# Nanobody variants against a Cerambycidae DUF4773 domain-containing protein

The target is a DUF4773 domain-containing protein from Cerambycidae.

Target sequence: MNTGKAGQRTSSRYITFNGCRCNGLQCDCCVGIDLANSPHHEVCLIIQIIPNEVTLKGTIRLDGNDIYTGQLDPSVAPVCLPPLPSVCLAINHVDLQKRQACTKLTFVVFTLVKFPCIGQQNGQLVVEANTYV

Starting nanobody (VHH), numbered sequentially along the chain: QVQLQESGGGLVQAGGSLRLSCAASERTLSTYDVGWFRQAPGREREFLAQINWSGSNTYYAESVKDRTTISRDNAKNTVYLEMNNLNADDTGIYFCAADAPFPSPSSSGYDYWGQGTQVTVSS

The two are predicted to dock like this:
């Protein structure tokens, strides 16, 4: 799977993002969160094409546990992490006809990490190549 | 590049209201989250409100949430900020800012900023 096109990798004292990985109908984007005075957390966004549907399914997995699953659409509110309620995953953009989704991790309203956009190519999900250097 | 232009500033009487507009040229704002900020002389820039790209979610700074409304009209490519019951502490330069849906060189915050519009509240 092409992780070399995962977009800009960002790490800070508190946030580690190692790109997205796509395989067939699924892409996973994971980030490590290491806030001072808090345990380590890993949150993953899992985006899937569902065969014979026009939609994309999004799953948020926190420390190995799925805390949210749903169809991605423009009305979905940010999903905040229960142990870190100011830290949320939000949809930056979704286009269901193109099967394109762009998401980010935020602290309140401020972006901490933008995941690369995920799109469709030849019936499979891929990381889109648009990155800033 | 997105160029943002604020309008609607000027002199306002205490107790009055303002309505600011943020418009973009060359690119649609319909895929961007947009926020409003202000900066009083000698102070740090202060977040006021954000509306997400689809218009379905808004967030307001606690200090102004009871008197502030952010909205968007994607057909006009414009985001609005309304604020009521103004006082002297509301004097400052008001900025809109837009956050692109794709990764950017900025590690945090918003990618594009307007030049600002002055609001002065008189008693």
């Amino acid at each position: 799977m092409n992780t070399g096109k995962a977009g800009q990798r960002t790490s800070s004292r508190y946030i580690t993002f190692n790109g997205c990985r796509c395989n067939g109908l699924q892409c996973d984007c994971c980030v490590g969160i290491d806030l001072a005075n808090s345990p380590h957390h890993e949150v993953c966004l899992i985006i899937q094409i569902i065969p014979n549907e026009v939609t994309l399914k999004g799953t948020i997995r926190l420390d190995g546990n799925d805390i949210y699953t749903g169809q991605l659409d423009p009305s979905v509110a940010p999903v905040c992490l229960p142990p870190l309620p100011s830290v949320c995953l939000a949809i930056n953009h979704v286009d269901l006809q193109k099967r394109q989704a762009c998401t980010k991790l935020t602290f309140v309203v401020f972006t901490l990490v933008k995941f690369p956009c995920i799109g469709q190519q030849n019936g499979q999900l891929v990381v889109e190549a648009n990155t800033y250097v | 590049q997105v160029q943002l232009q604020e309008s609607g500033g000027g002199l306002v009487q205490a107790g009055g209201s303002l309505r600011l507009s943020c418009a973009a040229s060359e690119r649609t704002l319909s895929t961007y989250d947009v926020g409003w900020f202000r900066q009083a002389p000698g102070r740090e820039r202060e977040f006021l409100a954000q509306i997400n790209w689809s218009g379905s979610n808004t967030y307001y700074a606690e200090s102004v949430k009871d008197r502030t409304t952010i909205s968007r009209d994607n057909a006009k490519n414009t985001v609005y900020l309304e604020m009521n019951n103004l006082n002297a502490d509301d004097t400052g330069i008001y900025f809109c800012a837009a956050d692109a849906p794709f990764p950017s060189p900025s590690s945090s915050g918003y990618d594009y900023w307007g030049q600002g519009t002055q609001v002065t509240v008189s008693s």

All structures and changes in binding described here are computational predictions, and none has been confirmed by measurement.

## 1. F102E

F102E in the binder's CDR3 is predicted to bind on par with the starting design, which remains the reference. Phe102 lies against target Tyr132 and hydrogen-bonds through its backbone to target Lys114. Glutamate loses the aromatic contact but keeps the backbone bond, while binder Ser56 gains contact with target Ser75. The ring at position 102 therefore appears dispensable.

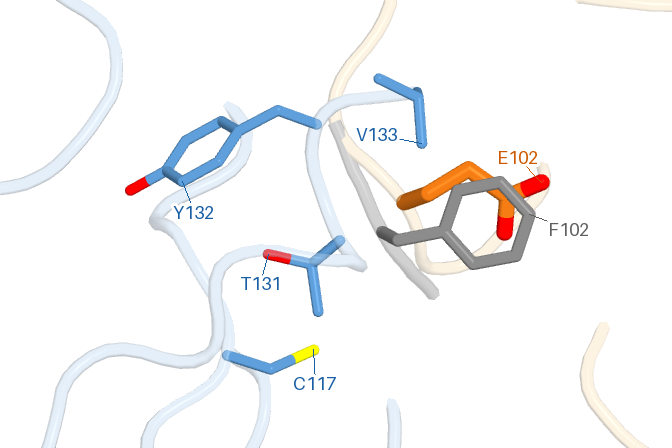
F102E near target Cys117, Thr131, Tyr132 and Val133, with the old side chain in gray, the new one in orange and target residues in blue. Here and below, any dashes link polar atoms that lie close in one sampled model; some don't hold up in repeat predictions, and the text doesn't count them.

## 2. W53Y

Bearing W53Y in CDR2, the binder is predicted to bind less strongly than the reference. Trp53 rests against target Pro74, Ile91, Asn92, His93 and Val94, and hydrogen-bonds to the backbone of Ile91 and Asn92. The variant cannot be placed reliably on the target. Tyrosine, although aromatic, probably cannot reproduce both the broad surface and the hydrogen-bonding geometry of the indole.

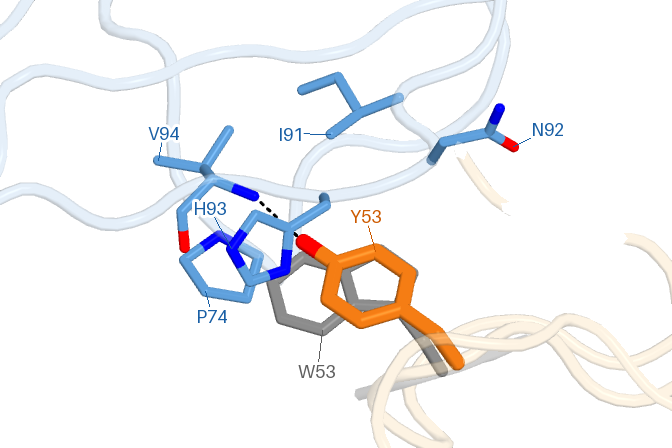
W53Y beside target Pro74 and Ile91 to Val94.

## 3. S104P

If S104P is introduced in CDR3, the expected result is a large impairment of binding. Ser104 touches target Tyr132, whereas the proline variant has no dependable bound model. Proline removes a backbone NH and would create a run of three prolines with binder Pro103 and Pro105, which may force the loop into an unsuitable shape.

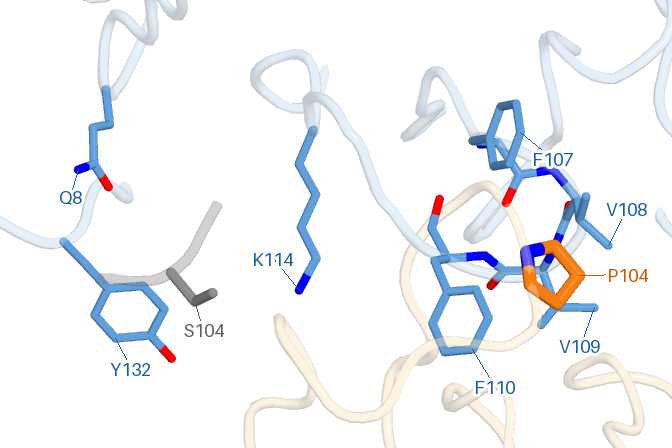
S104P laid onto the earlier design's pose, with target residues including Val109, Phe110, Lys114 and Tyr132.

## 4. W53Q, P101M and G109V

With W53Q in CDR2 and P101M and G109V in CDR3, predicted binding deteriorates sharply. In the reference, Trp53 covers target Pro74 and Ile91 to Val94, Pro101 meets target Asn92 and His93, and Gly109 grazes target Thr111. The variant's placement is uncertain. Losing the indole is a plausible cause, given variant 2, but replacing proline and glycine could also reshape CDR3.

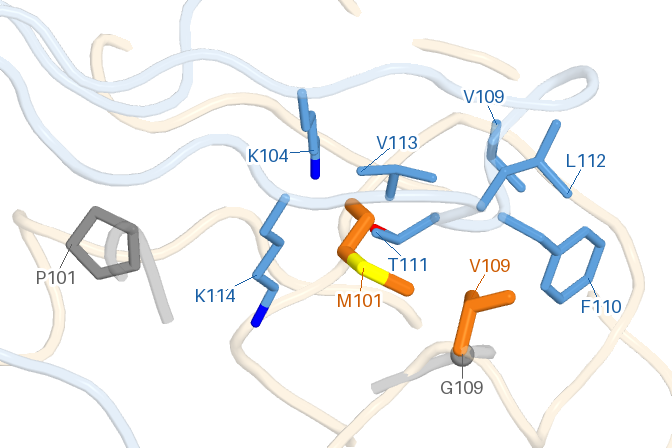
P101M and G109V laid onto the earlier design's pose, near target Lys104 and Val109 to Lys114.

## 5. D33G and W53Y

For D33G in CDR1 together with W53Y, the computed outcome is negative for binding. Glycine cannot form the salt bridge that Asp33 makes with target Lys104, and the indole is again absent. No reliable complex emerges. Because W53Y alone is already unfavorable, the cost of losing this salt bridge remains unclear.

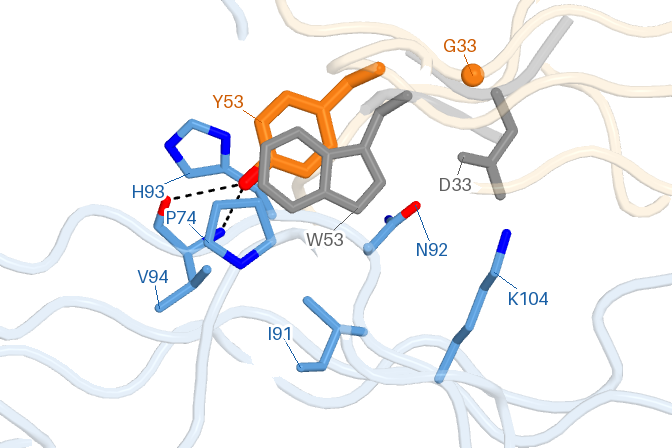
W53Y and D33G with target Pro74, Ile91 to Val94 and Lys104.

## 6. Q50E

Q50E in CDR2 likely gives a much poorer binder than the reference. Gln50 contacts target Val109 and hydrogen-bonds to its backbone, but the glutamate variant finds no convincing binding position. The two side chains are similar in shape, so the likely problem is a negative charge, unable to donate a hydrogen bond, beside a hydrophobic valine.

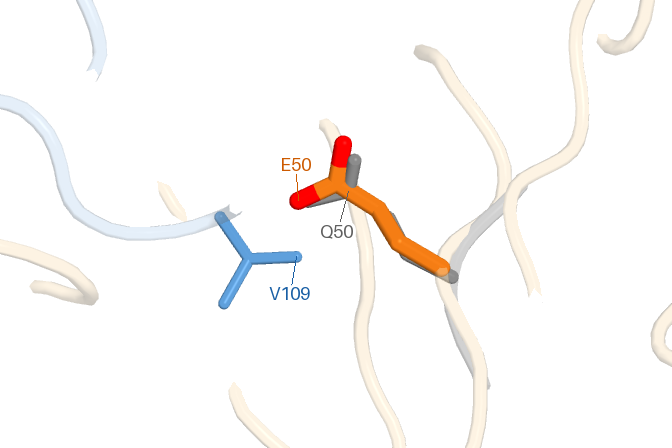
Q50E next to target Val109.

## 7. S54N

Carrying S54N in CDR2, the binder is predicted to bind far less strongly. Ser54 sits against target Pro74 and hydrogen-bonds to its backbone. With asparagine, the binding arrangement is unresolved. The longer amide may be unable to make the same short-range bond without displacing the turn that holds binder Trp53.

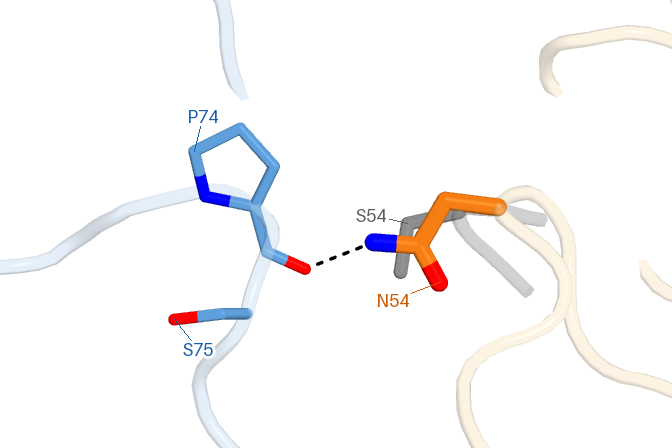
S54N beside target Pro74 and Ser75.

## 8. W53A and G109T

If W53A and G109T are introduced together, binding is expected to be severely impaired. Alanine lacks nearly all the surface that Trp53 presents to target Pro74 and Ile91 to Val94, while threonine adds a branched side chain near target Thr111. The complex is not modelled reliably. The result fits a need for tryptophan, although G109T may contribute.

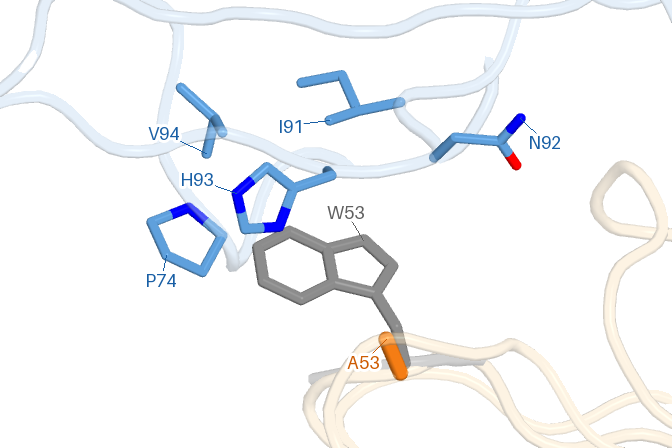
W53A laid onto the earlier design's pose, facing target Pro74 and Ile91 to Val94.

## 9. A100G

With A100G in CDR3, predicted binding improves, and this variant becomes the reference. Ala100 hydrogen-bonds through its backbone to target Lys114. Gly100 keeps that bond and adds one to target Asn92 as the binder shifts position. Binder Pro101 gives up its own backbone bond to Asn92 but gains contact with target Cys102, and binder Ser56 reaches target Ser75. Removing the methyl group plausibly gives the loop the freedom to settle more closely against the target.

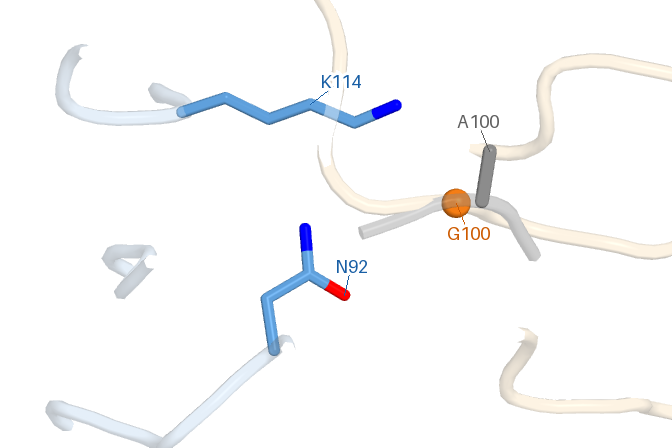
A100G with target Asn92 and Lys114.

## 10. F102W

For F102W, the computed outcome is flat for binding, and the change is not retained. Phe102 now lies against target Thr131. Tryptophan extends that contact to target Tyr132 and Val133 and preserves the backbone bond to target Lys114. The binder moves, bringing framework Phe47 against target Phe110. The added contacts bring no clear gain, again suggesting that aromatic surface at position 102 matters little.

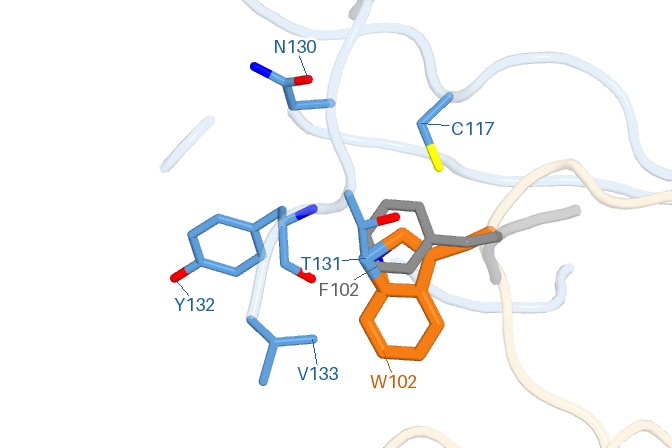
F102W near target Cys117 and Asn130 to Val133.

## 11. D99Y

D99Y in CDR3 likely makes a far weaker binder than the reference. Asp99 forms salt bridges with target Lys104 and Lys114 and a hydrogen bond with target Thr111. No trustworthy bound structure is obtained with tyrosine. A bulky neutral ring would leave the lysines without this counter-charge and probably crowd the polar site.

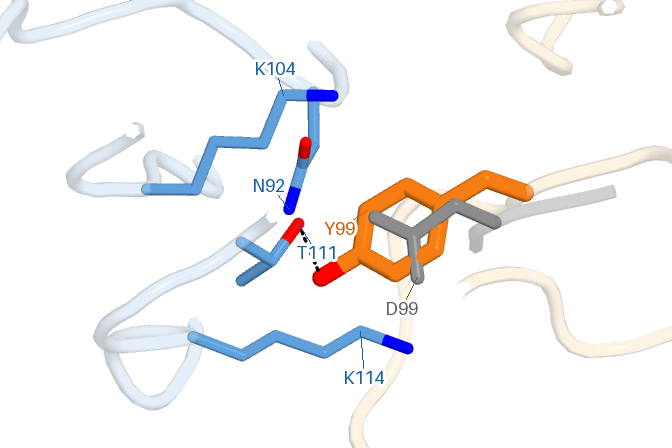
D99Y among target Asn92, Lys104, Thr111 and Lys114.

## 12. T31Q and S56Y

Bearing T31Q in CDR1 and S56Y in CDR2, the binder is predicted to bind more strongly, and both changes enter the reference. Gln31, like the threonine before it, only brushes target Asn92 and His93. Tyr56 trades the serine's hydrogen bond to the backbone of target Pro74 for contact with that residue, and still meets target Ser75. Binder Tyr59 loses touch with target Val108. Aromatic rings pair well with proline, which could explain the gain, but neither change is tested alone.

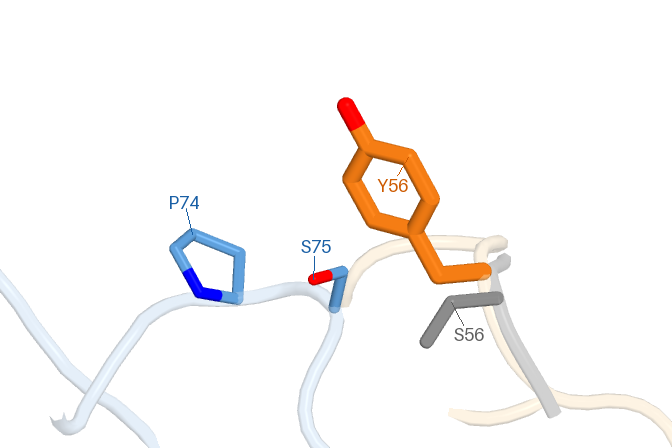
S56Y beside target Pro74 and Ser75.

## 13. F102L and G109E

If F102L and G109E are introduced in CDR3, a major impairment of binding is expected. In the current reference, Phe102 contacts target Cys117, Thr131 and Tyr132 and makes backbone bonds to target Lys114 and Tyr132. Gly109 forms a backbone-to-backbone hydrogen bond with target Thr111. The variant has no well-defined placement. Since position 102 tolerates both glutamate and tryptophan, loss of the glycine is the likelier cause, though it is not isolated.

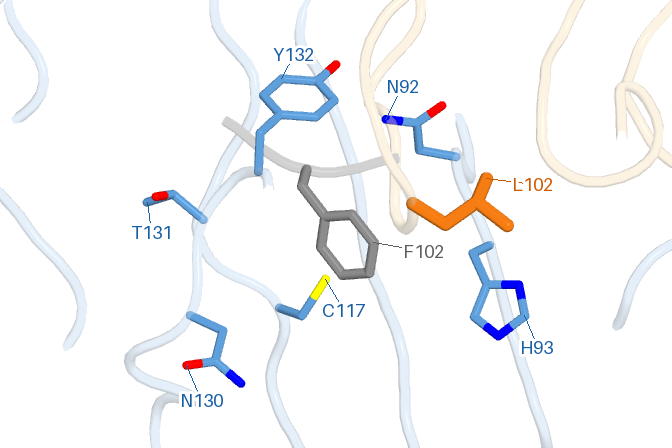
F102L laid onto the earlier design's pose, near target Asn92, His93, Cys117 and Asn130 to Tyr132.

## 14. G109V and Y110N

With G109V and Y110N in CDR3, predicted binding deteriorates greatly. Binder Val109 touches target Phe110, but the glycine's backbone bond to target Thr111 disappears. Binder Tyr110 rests against Phe110, whereas asparagine makes no persistent contact, and framework Phe37 also loses its contact there. A valine seems a poor substitute for this aromatic cluster and backbone pairing.

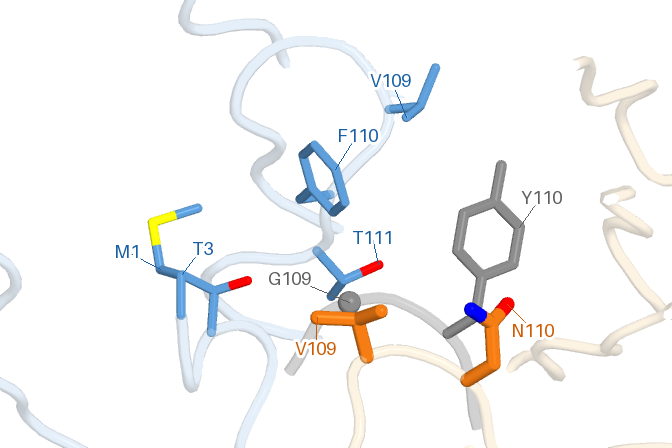
G109V and Y110N near target Val109, Phe110 and Thr111.

## 15. W53N and F102H

For W53N with F102H, the computed outcome is strongly negative for binding. Asparagine is too small to span the indole's site from target Pro74 to Val94, and histidine replaces the phenyl ring beside target Cys117, Thr131 and Tyr132. The variant's orientation on the target is uncertain. The earlier results point toward W53N, without excluding a cost from F102H.

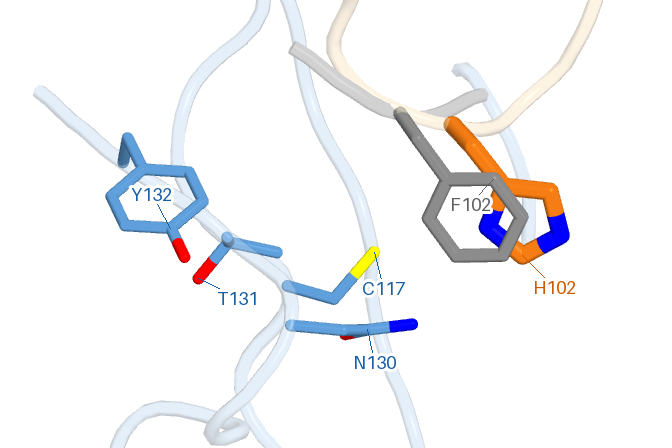
F102H near target Cys117, Asn130, Thr131 and Tyr132.

## 16. D99E, F102K and S104E

D99E, F102K and S104E in CDR3 together likely give a poorer binder than the reference. Glu99 preserves the interactions with target Lys104, Lys114 and Thr111 and lies closely against Lys114. Lys102 keeps only the backbone bond to Lys114, losing the contacts with target Cys117, Thr131 and Tyr132. Glu104, like serine, scarcely reaches Tyr132. Binder Phe37 and Tyr110 both lose contact with target Phe110, so the decline may reflect a looser fit that cannot be assigned to one change.

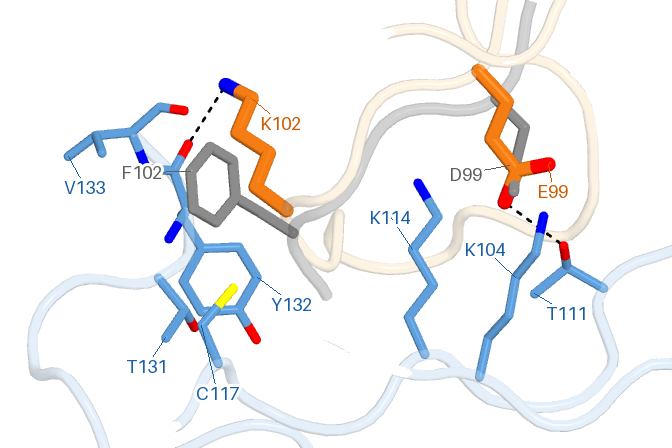
F102K and D99E with target Lys104, Thr111, Lys114, Cys117 and Thr131 to Val133.

## 17. Q50F, F102Q and S107R

Carrying Q50F in CDR2 and F102Q and S107R in CDR3, the binder is predicted to bind more strongly, and all three changes are kept. Gln50 in the reference touches target Val109 without its original hydrogen bond, and phenylalanine offers that valine a hydrophobic partner. Gln102 loses the contact with target Cys117 and the backbone bond to target Tyr132. It stays against Thr131 and Tyr132, keeps the bond to target Lys114, and adds one to the Thr131 backbone. Neither serine nor arginine at position 107 makes lasting contact.

Binder Tyr59 also regains target Val108, and binder Tyr110 hydrogen-bonds to the backbone of target Val109. A better fit around this valine is a plausible explanation, but the individual contributions are unknown.

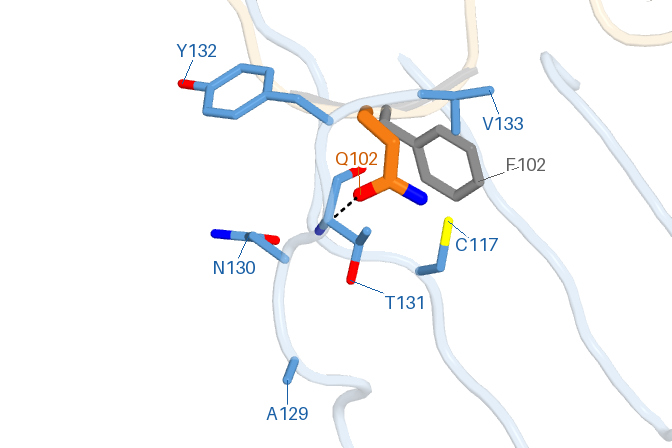
F102Q near target Cys117 and Ala129 to Val133.

## Final design and target preferences

Variant 17 is the best design overall, combining T31Q, Q50F, S56Y, A100G, F102Q and S107R. Its interface is modelled with confidence, and it is predicted to bind far better than the starting nanobody.

Final sequence: QVQLQESGGGLVQAGGSLRLSCAASERTLSQYDVGWFRQAPGREREFLAFINWSGYNTYYAESVKDRTTISRDNAKNTVYLEMNNLNADDTGIYFCAADGPQPSPSRSGYDYWGQGTQVTVSS

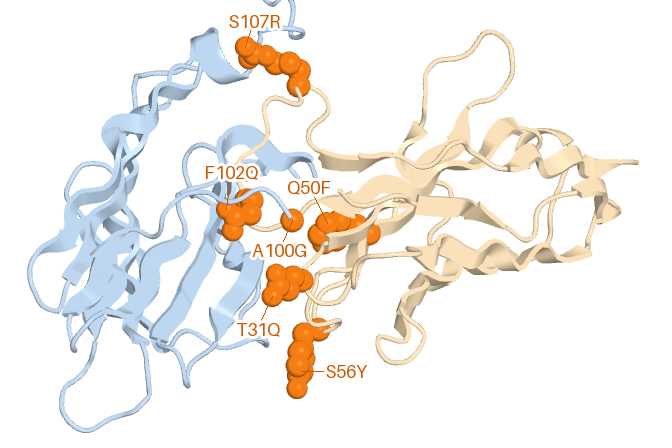
The final complex, with the target in pale blue, the binder in pale orange and side chains that differ from the start as orange spheres.

The predictions favor a binder that engages three main regions. Target Pro74 and Ile91 to Val94 call for tryptophan at binder position 53, supported by a small serine at 54, with tyrosine accommodated at 56. Target Lys104 and Lys114 pair with binder Asp33, Asp99 and Asp111, of which Asp99 has the clearest support. The hydrophobic stretch from target Val108 to Phe110 suits the binder's aromatic Phe37, Phe47, Phe50, Tyr59 and Tyr110.

Within CDR3, the predictions favor glycine at 100 and retention of Gly109, both of which bond to the target through their backbone. Every variant replacing Gly109 fares much worse, although always alongside other changes. Position 102 is more permissive, accepting polar or aromatic side chains while its backbone holds target Lys114. The changes to avoid are replacement of Trp53, a negative charge at 50, asparagine at 54, a bulky neutral residue at 99 and proline at 104.